Nanobody swaps against Replication factor A protein 3

The target is Replication factor A protein 3 from Mucoromycotina.

Target sequence: MEKPTPRINSGLRQKYIDKTVRLTGKVVSFTGESALVESSDGGQIIIKTNRDTTWGTSYVELIGRVEKDFTFTEFSSINLGENIDLKLVDKVVEYGQKYPDLFE

Starting nanobody, numbered sequentially along the chain: QVQLVESGGRLVQTGGSLRLSCAASGDTSSIKISGWFRQAPGKEREFVAAIEASSGIPYYADSVAGRFTISRDNAKNTVALQMNSLKPEDTAIYYCAASTSYALVGSYDYWGQGTQVTVSS

In silico complex, binder last:
């Protein structure tokens, strides 16, 4: 548990099954206990939201677990506002995979 | 409604390759995810691979990652599964499936009839 929580996109979910990860995305829909979030690579992720979740902005950062069925169980979230460049976020994800020692 | 028809299943030797194809027809504009599942004798149907229709992002079960490649040809409304380095444990009926939701594993809305893949030792 000494390493930072890795940042992923939708395509990386299969690498991080049962792991706690960080995910940045755009809220597509929110229906009570679940949500659909567009990840930085354009993939759509079903989020099982925390009971206390109240997203006030279009962009959020989530910490949670990737489930075996590829859904994402949210542990916590941060509102990021309305002005997030998801392509830039995806570059950060890519660099974290390529250069893991730089993100400690 | 959407109709799915698989093709390409056959007998192949261990280490061989095989390409499965799935043709979709009908109201295909509602499909968000296309996928492949398989069922071996005496086992439950299991997820093999999926691809998002819009983004083209593929997903694989651990047991096939690195050996299988899912792809989509939007012009032909077909989804393919390229299977390399086949093993006897890949023997199963392979089903094409399509979903109107973004659930990758679970209830898909449309299913093909299946195509048999047999990998001999």
């Amino acid at each position: 548990m000494e390493k930072p929580t890795p940042r992923i996109n939708s395509g990386l979910r299969q690498k991080y099954i049962d792991k706690t990860v960080r995910l940045t995305g755009k809220v597509v829909s929110f229906t009570g206990e679940s949500a659909l979030v567009e990840s930085s690579d354009g993939g759509q992720i079903i989020i099982k939201t925390n009971r206390d979740t109240t997203w006030g902005t279009s962009y959020v950062e989530l910490i949670g677990r990737v489930e075996k069925d590829f859904t994402f169980t949210e542990f916590s979230s941060i509102n990021l506002g309305e002005n997030i460049d998801l392509k830039l976020v995806d570059k950060v994800v890519e660099y974290g995979q390529k250069y893991p020692d730089l993100f400690e | 409604q959407v109709q799915l028809v698989e093709s390409g299943g056959r007998l192949v030797q261990t280490g061989g390759s095989l390409r499965l194809s799935c043709a979709a027809s009908g109201d295909t504009s509602s499909i968000k995810i296309s996928g492949w599942f398989r069922q071996a004798p005496g086992k439950e149907r299991e997820f093999v691979a999926a691809i998002e229709a819009s983004s083209g992002i593929p997903y694989y079960a651990d047991s096939v990652a690195g050996r299988f490649t899912i792809s989509r040809d939007n012009a032909k409304n077909t989804v393919a599964l390229q299977m390399n380095s086949l093993k006897p444990e890949d023997t199963a009926i392979y089903y094409c499936a399509a979903s109107t939701s973004y659930a990758l594993v679970g209830s898909y809305d449309y299913w093909g009839q299946g195509t048999q893949v047999t990998v001999s030792s």

Every structure and binding outcome here is a computer prediction, not a measurement.

1. Is binding tighter, looser or the same with I57T+S107N? Prediction: much looser. Binder I57, in CDR2, rests against target loop residue D41, while S107, in CDR3, has no stable contact. The mutant cannot be placed reliably on the target. Smaller, more polar threonine may give up useful packing, but either swap could be responsible. The starting design remains the current lead.

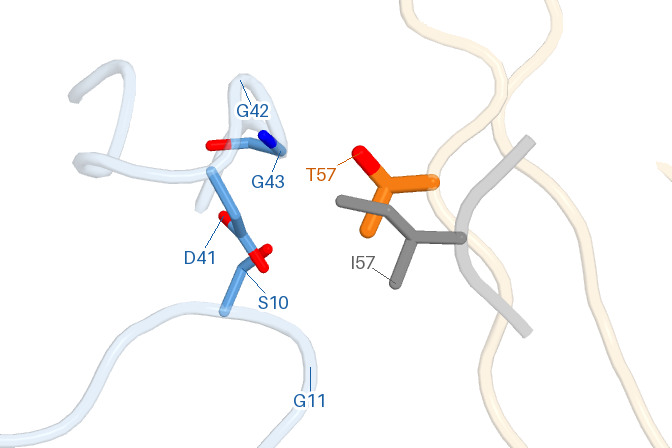
I57T near target S10, G11 and D41–G43, with the old side chain gray, the new one orange and target residues blue. Only one of the repeated predictions is pictured each time, with dashes for its possible hydrogen bonds; a bond that most other predictions lack is treated as absent in the text.

2. True or false: would Y59F+V105R favor binding over the current lead? Prediction: false; it strongly disfavors binding. Binder Y59 (CDR2) hydrogen-bonds to target S10 and R13 and lies against S10 and F70. Binder V105 (CDR3) meets target D69 and F70. Phenylalanine removes the hydroxyl, and arginine puts a long, charged chain where a compact hydrophobic one sat. No convincing complex emerges, and both swaps are dropped.

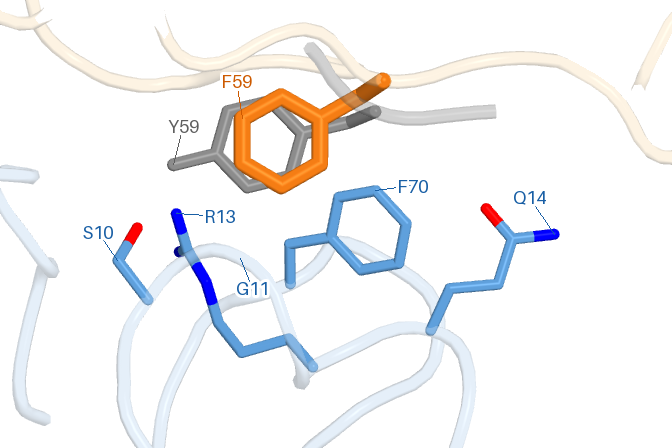
Y59F beside target S10, R13, Q14 and F70.

3. Is S54R+L104I favorable or unfavorable for binding? Prediction: favorable. Binder position 54 (CDR2) has no lasting contact before or after. Position 104 (CDR3) leans on target F70 as either leucine or isoleucine, keeping a hydrophobic partner for that ring. Binder Y59 loses its packing against target S10. These contacts do not explain the gain, and neither swap can be credited alone. Both carry forward in the new lead.

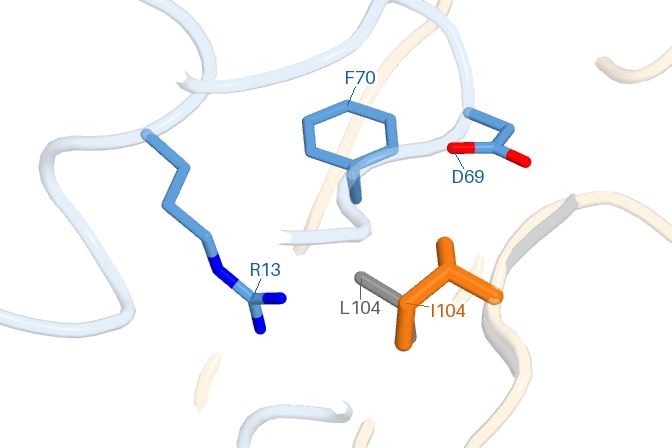
L104I beside target R13, D69 and F70.

4. Do I57G+Y59F and the current lead bind about equally? Prediction: yes, about equally. Binder G57 leaves target D41 and only grazes G11. F59 loses the hydrogen bond to target R13 but still sits against R13 and F70. Binder S55 now meets target D41, and binder E52 gains a hydrogen bond to S10 and a salt bridge to R13, while binder Y102 loses target I46. Gains may offset losses, and the lead stays. The tolerance of F59 casts suspicion on V105R in mutant 2.

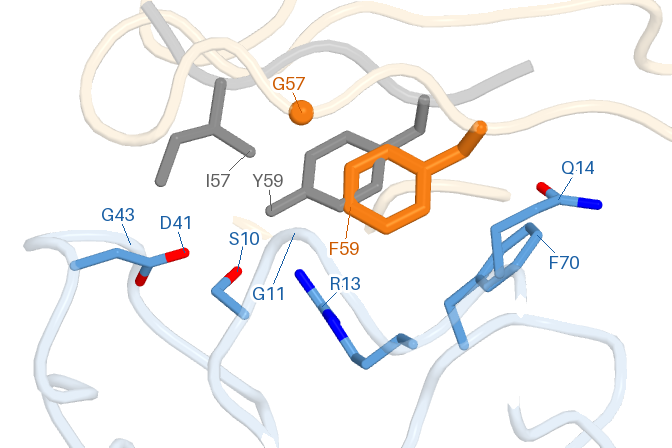
I57G+Y59F among target S10, G11, R13, D41 and F70.

5. What is the verdict on E52A+Y102S: tighter, looser or the same? Prediction: much looser. Binder E52 (CDR2) lies against target G43 and hydrogen-bonds to the Q44 backbone. Binder Y102 (CDR3) covers target strand residues L36, Q44 and I46. Alanine cannot make that side-chain bond and serine cannot span that surface, which may be why no dependable pose is found. The lead stays.

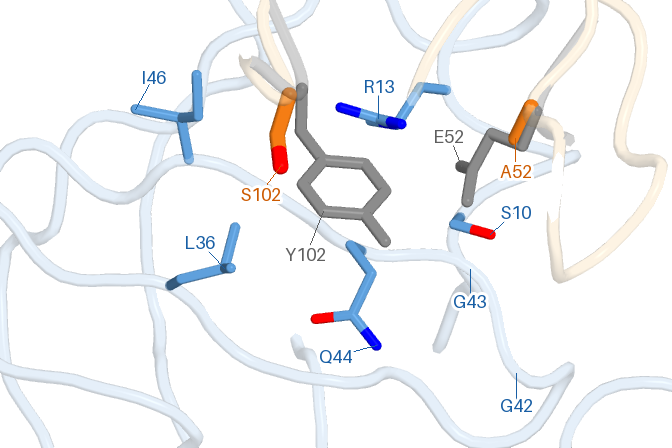
E52A+Y102S overlaid on the earlier pose, near target L36, G43, Q44 and I46.

6. True or false: would Y59H+A103R favor binding? Prediction: false; it is far worse than the current lead. Binder Y59 contacts target R13 and F70, and A103 (CDR3) just brushes target I46. Histidine offers a smaller, more polar ring, while arginine brings bulk and charge beside a hydrophobic residue. Either could account for the uncertain placement, and neither is kept.

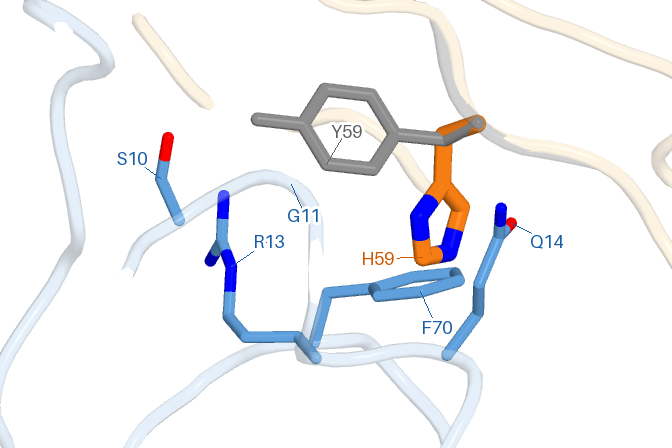
Y59H overlaid on the earlier pose, beside target S10, R13 and F70.

7. Does Y102P+A103S help or hurt binding? Prediction: it hurts greatly. Proline removes the binder's aromatic cover over target L36, Q44 and I46 and may also bend CDR3. Serine adds polarity next to target I46. The mutant has no well-defined binding position, so the lead stands.

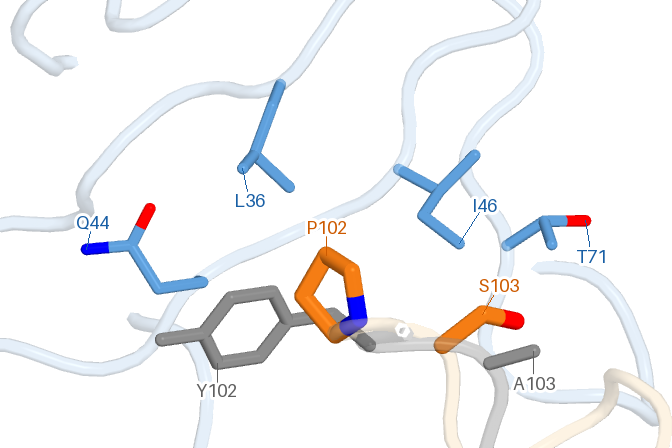
Y102P+A103S overlaid on the earlier pose, near target L36, Q44, I46 and T71.

8. Does E52I+I104D bind about as well as the current lead? Prediction: no, it binds far worse. Isoleucine at binder 52 has no polar group for the target's Q44 backbone. Aspartate at 104 offers a charge to target F70, which probably prefers a hydrophobic neighbor. The complex becomes uncertain, and both swaps are discarded.

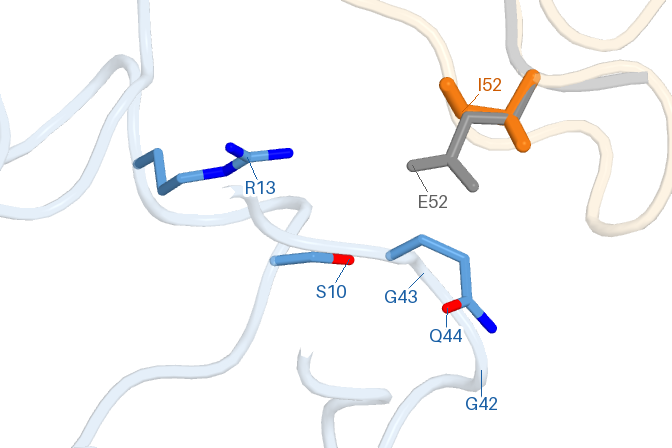
E52I overlaid on the earlier pose, near target R13, G43 and Q44.

9. Is binding tighter, looser or the same with Y102E+I104T? Prediction: much looser. Binder Y102 lies over target L36, Q44 and I46, and I104 against F70. Both swaps make these contact residues smaller and more polar, plausibly a poor match for a largely hydrophobic surface. No reliable arrangement results, and the lead holds.

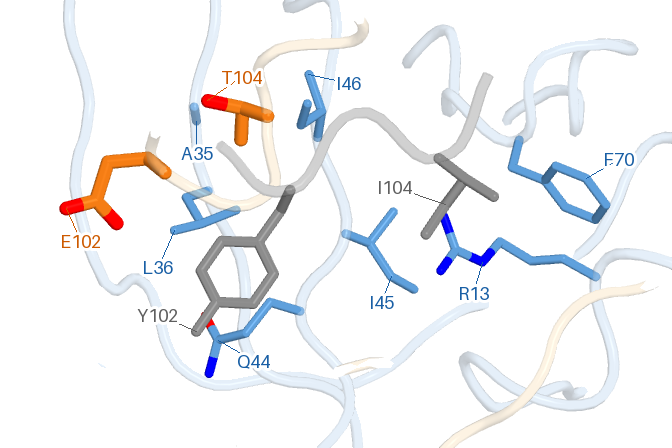
Y102E+I104T overlaid on the earlier pose, near target L36, Q44, I46 and F70.

10. True or false: would E52Q+S55Q favor binding? Prediction: false; it strongly disfavors binding. Glutamine keeps the reach of binder E52 toward the target's Q44 backbone but lacks its charge. Binder S55 (CDR2) skims target G42 and G43, where a longer chain might crowd the backbone. With no trustworthy pose, the cause stays open. Neither swap is kept.

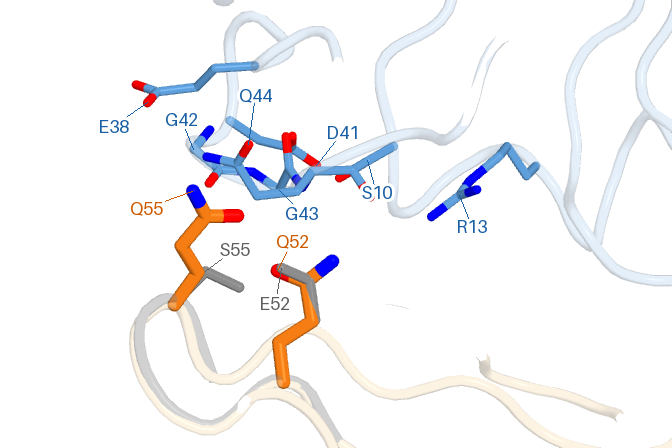
E52Q+S55Q overlaid on the earlier pose, near target E38 and D41–Q44.

11. Is E52D+Y102F favorable or unfavorable? Prediction: very unfavorable. Aspartate keeps the charge at binder 52 but may fall short of the target's Q44 backbone. Phenylalanine keeps a ring for target L36, Q44 and I46 but lacks the hydroxyl. Even these conservative swaps leave the placement unresolved, suggesting that at least one position needs a close fit. The lead stays.

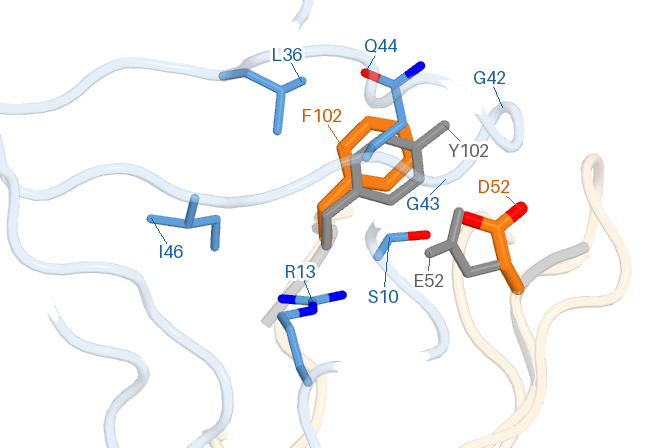
E52D+Y102F overlaid on the earlier pose, near target L36, G43, Q44 and I46.

12. Do S55L+P58S and the current lead bind about equally? Prediction: no, the mutant binds worse. Binder L55 presses more fully against target G42 than serine did, and R54 gains a hydrogen bond to the G42 backbone. Position 58 (CDR2) still only grazes target Q14. However, binder E52 loses both G43 and its Q44 bond, and binder I57 loses D41. The swaps may shift CDR2 away from more valuable contacts, and both are dropped.

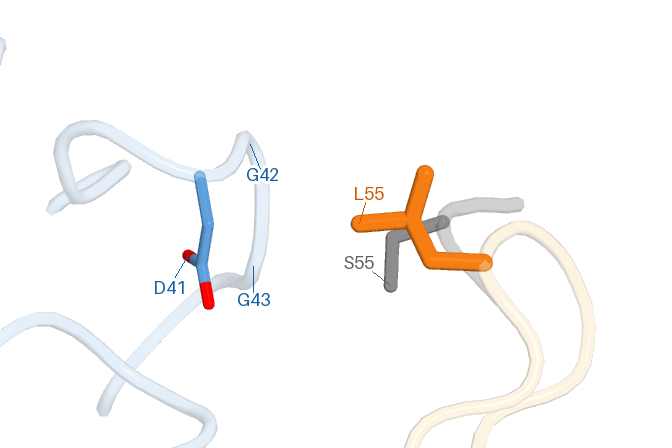
S55L beside target D41, G42 and G43.

13. What is the verdict on E52A+Y59F: tighter, looser or the same? Prediction: much looser. The binder gives up the side-chain groups that hydrogen-bond to the target's Q44 backbone and R13, and no credible pose remains. Since F59 is tolerated in mutant 4, E52A is the likelier cause, although losing both bonds together may matter. The lead is unchanged.

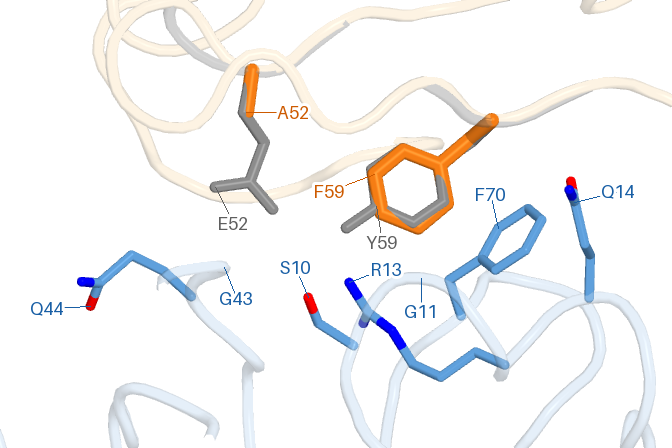
E52A+Y59F overlaid on the earlier pose, near target R13, G43, Q44 and F70.

14. True or false: would E52Q+A103W favor binding? Prediction: false; binding is far weaker. Binder 52 again loses its charge beside target G43 and Q44. Tryptophan is hydrophobic like target I46, but may be too large for the space that binder A103 occupies. The mutant cannot be positioned with confidence and is set aside.

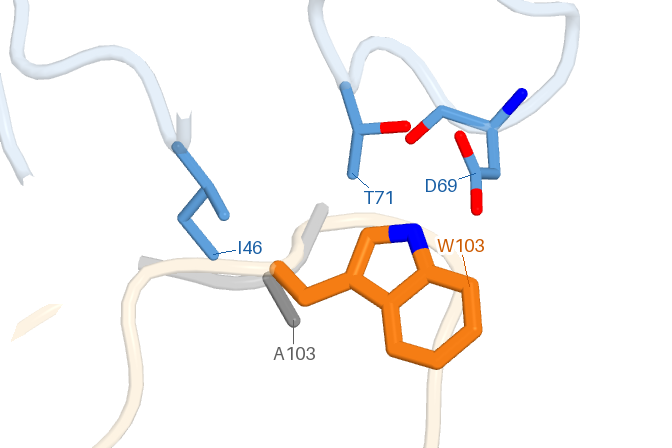
A103W overlaid on the earlier pose, near target I46, D69 and T71.

15. Does Y59I+Y102F help or hurt binding? Prediction: it hurts greatly. Isoleucine at binder 59 lacks a flat ring for target R13 and F70, and F102 drops the hydroxyl from the residue covering target L36, Q44 and I46. The pose is again unreliable. Y102F also appears in mutant 11, so it is suspect, but unproven. The lead stays.

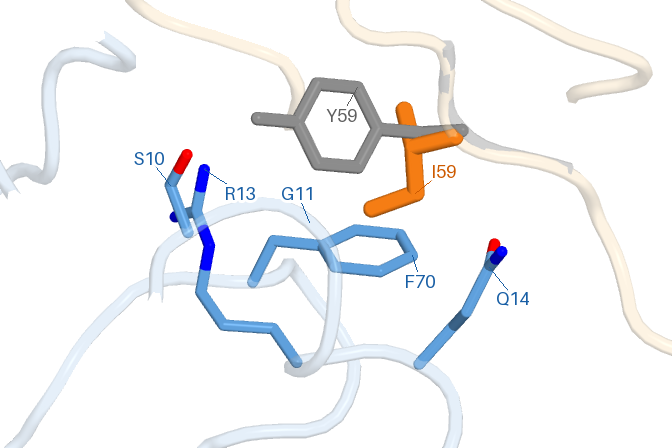
Y59I overlaid on the earlier pose, beside target S10, R13 and F70.

16. Does Y59F+G106E bind about as well as the current lead? Prediction: no, it binds better. Binder F59 keeps its ring against target R13 and F70 without the hydrogen bond. Binder G106 (CDR3) has no stable contact, and glutamate there sits near target D69, a like charge that would normally repel. The contacts do not explain the improvement, and neither swap is isolated. Both carry forward.

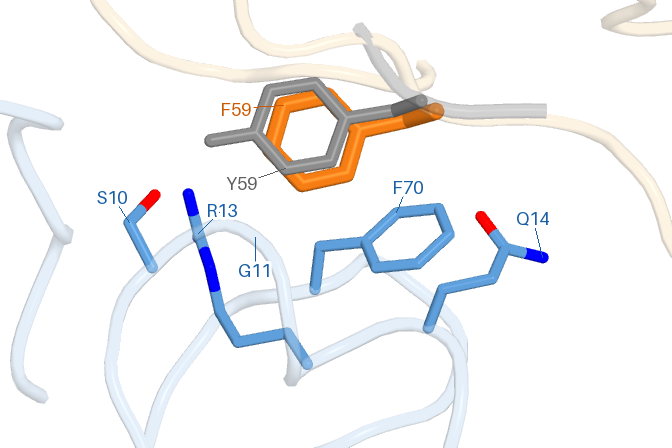
Y59F beside target S10, R13, Q14 and F70.

The best design is mutant 16, which carries S54R+Y59F+L104I+G106E. It has a confidently modelled interface and is predicted to bind far better than the start.

Final sequence: QVQLVESGGRLVQTGGSLRLSCAASGDTSSIKISGWFRQAPGKEREFVAAIEARSGIPFYADSVAGRFTISRDNAKNTVALQMNSLKPEDTAIYYCAASTSYAIVESYDYWGQGTQVTVSS

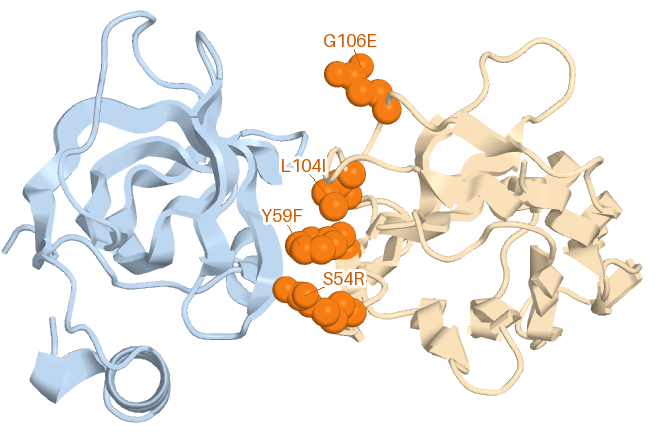
The whole final complex, with the target pale blue, the binder pale orange and side chains that differ from the start as orange spheres.

What does this target want from a binder? The predictions favor glutamate at binder 52, against target G43 and the Q44 backbone, and tyrosine at 102, over target L36, Q44 and I46. Every mutant altering either fares far worse, though always with a second swap. Around target F70, they favor an aromatic ring at binder 59 (phenylalanine or tyrosine, also meeting R13) and branched hydrophobic residues at 104 and 105. Binder I57 against target S10 and D41, and a backbone hydrogen bond from framework Y60 to target Q14, complete the main contacts.

With the same caution about paired swaps, the predictions argue against polar or charged replacements at binder 104 and 105, and against added bulk at 55 and 103. R54 and E106 belong to the favored design, but their individual value is unknown.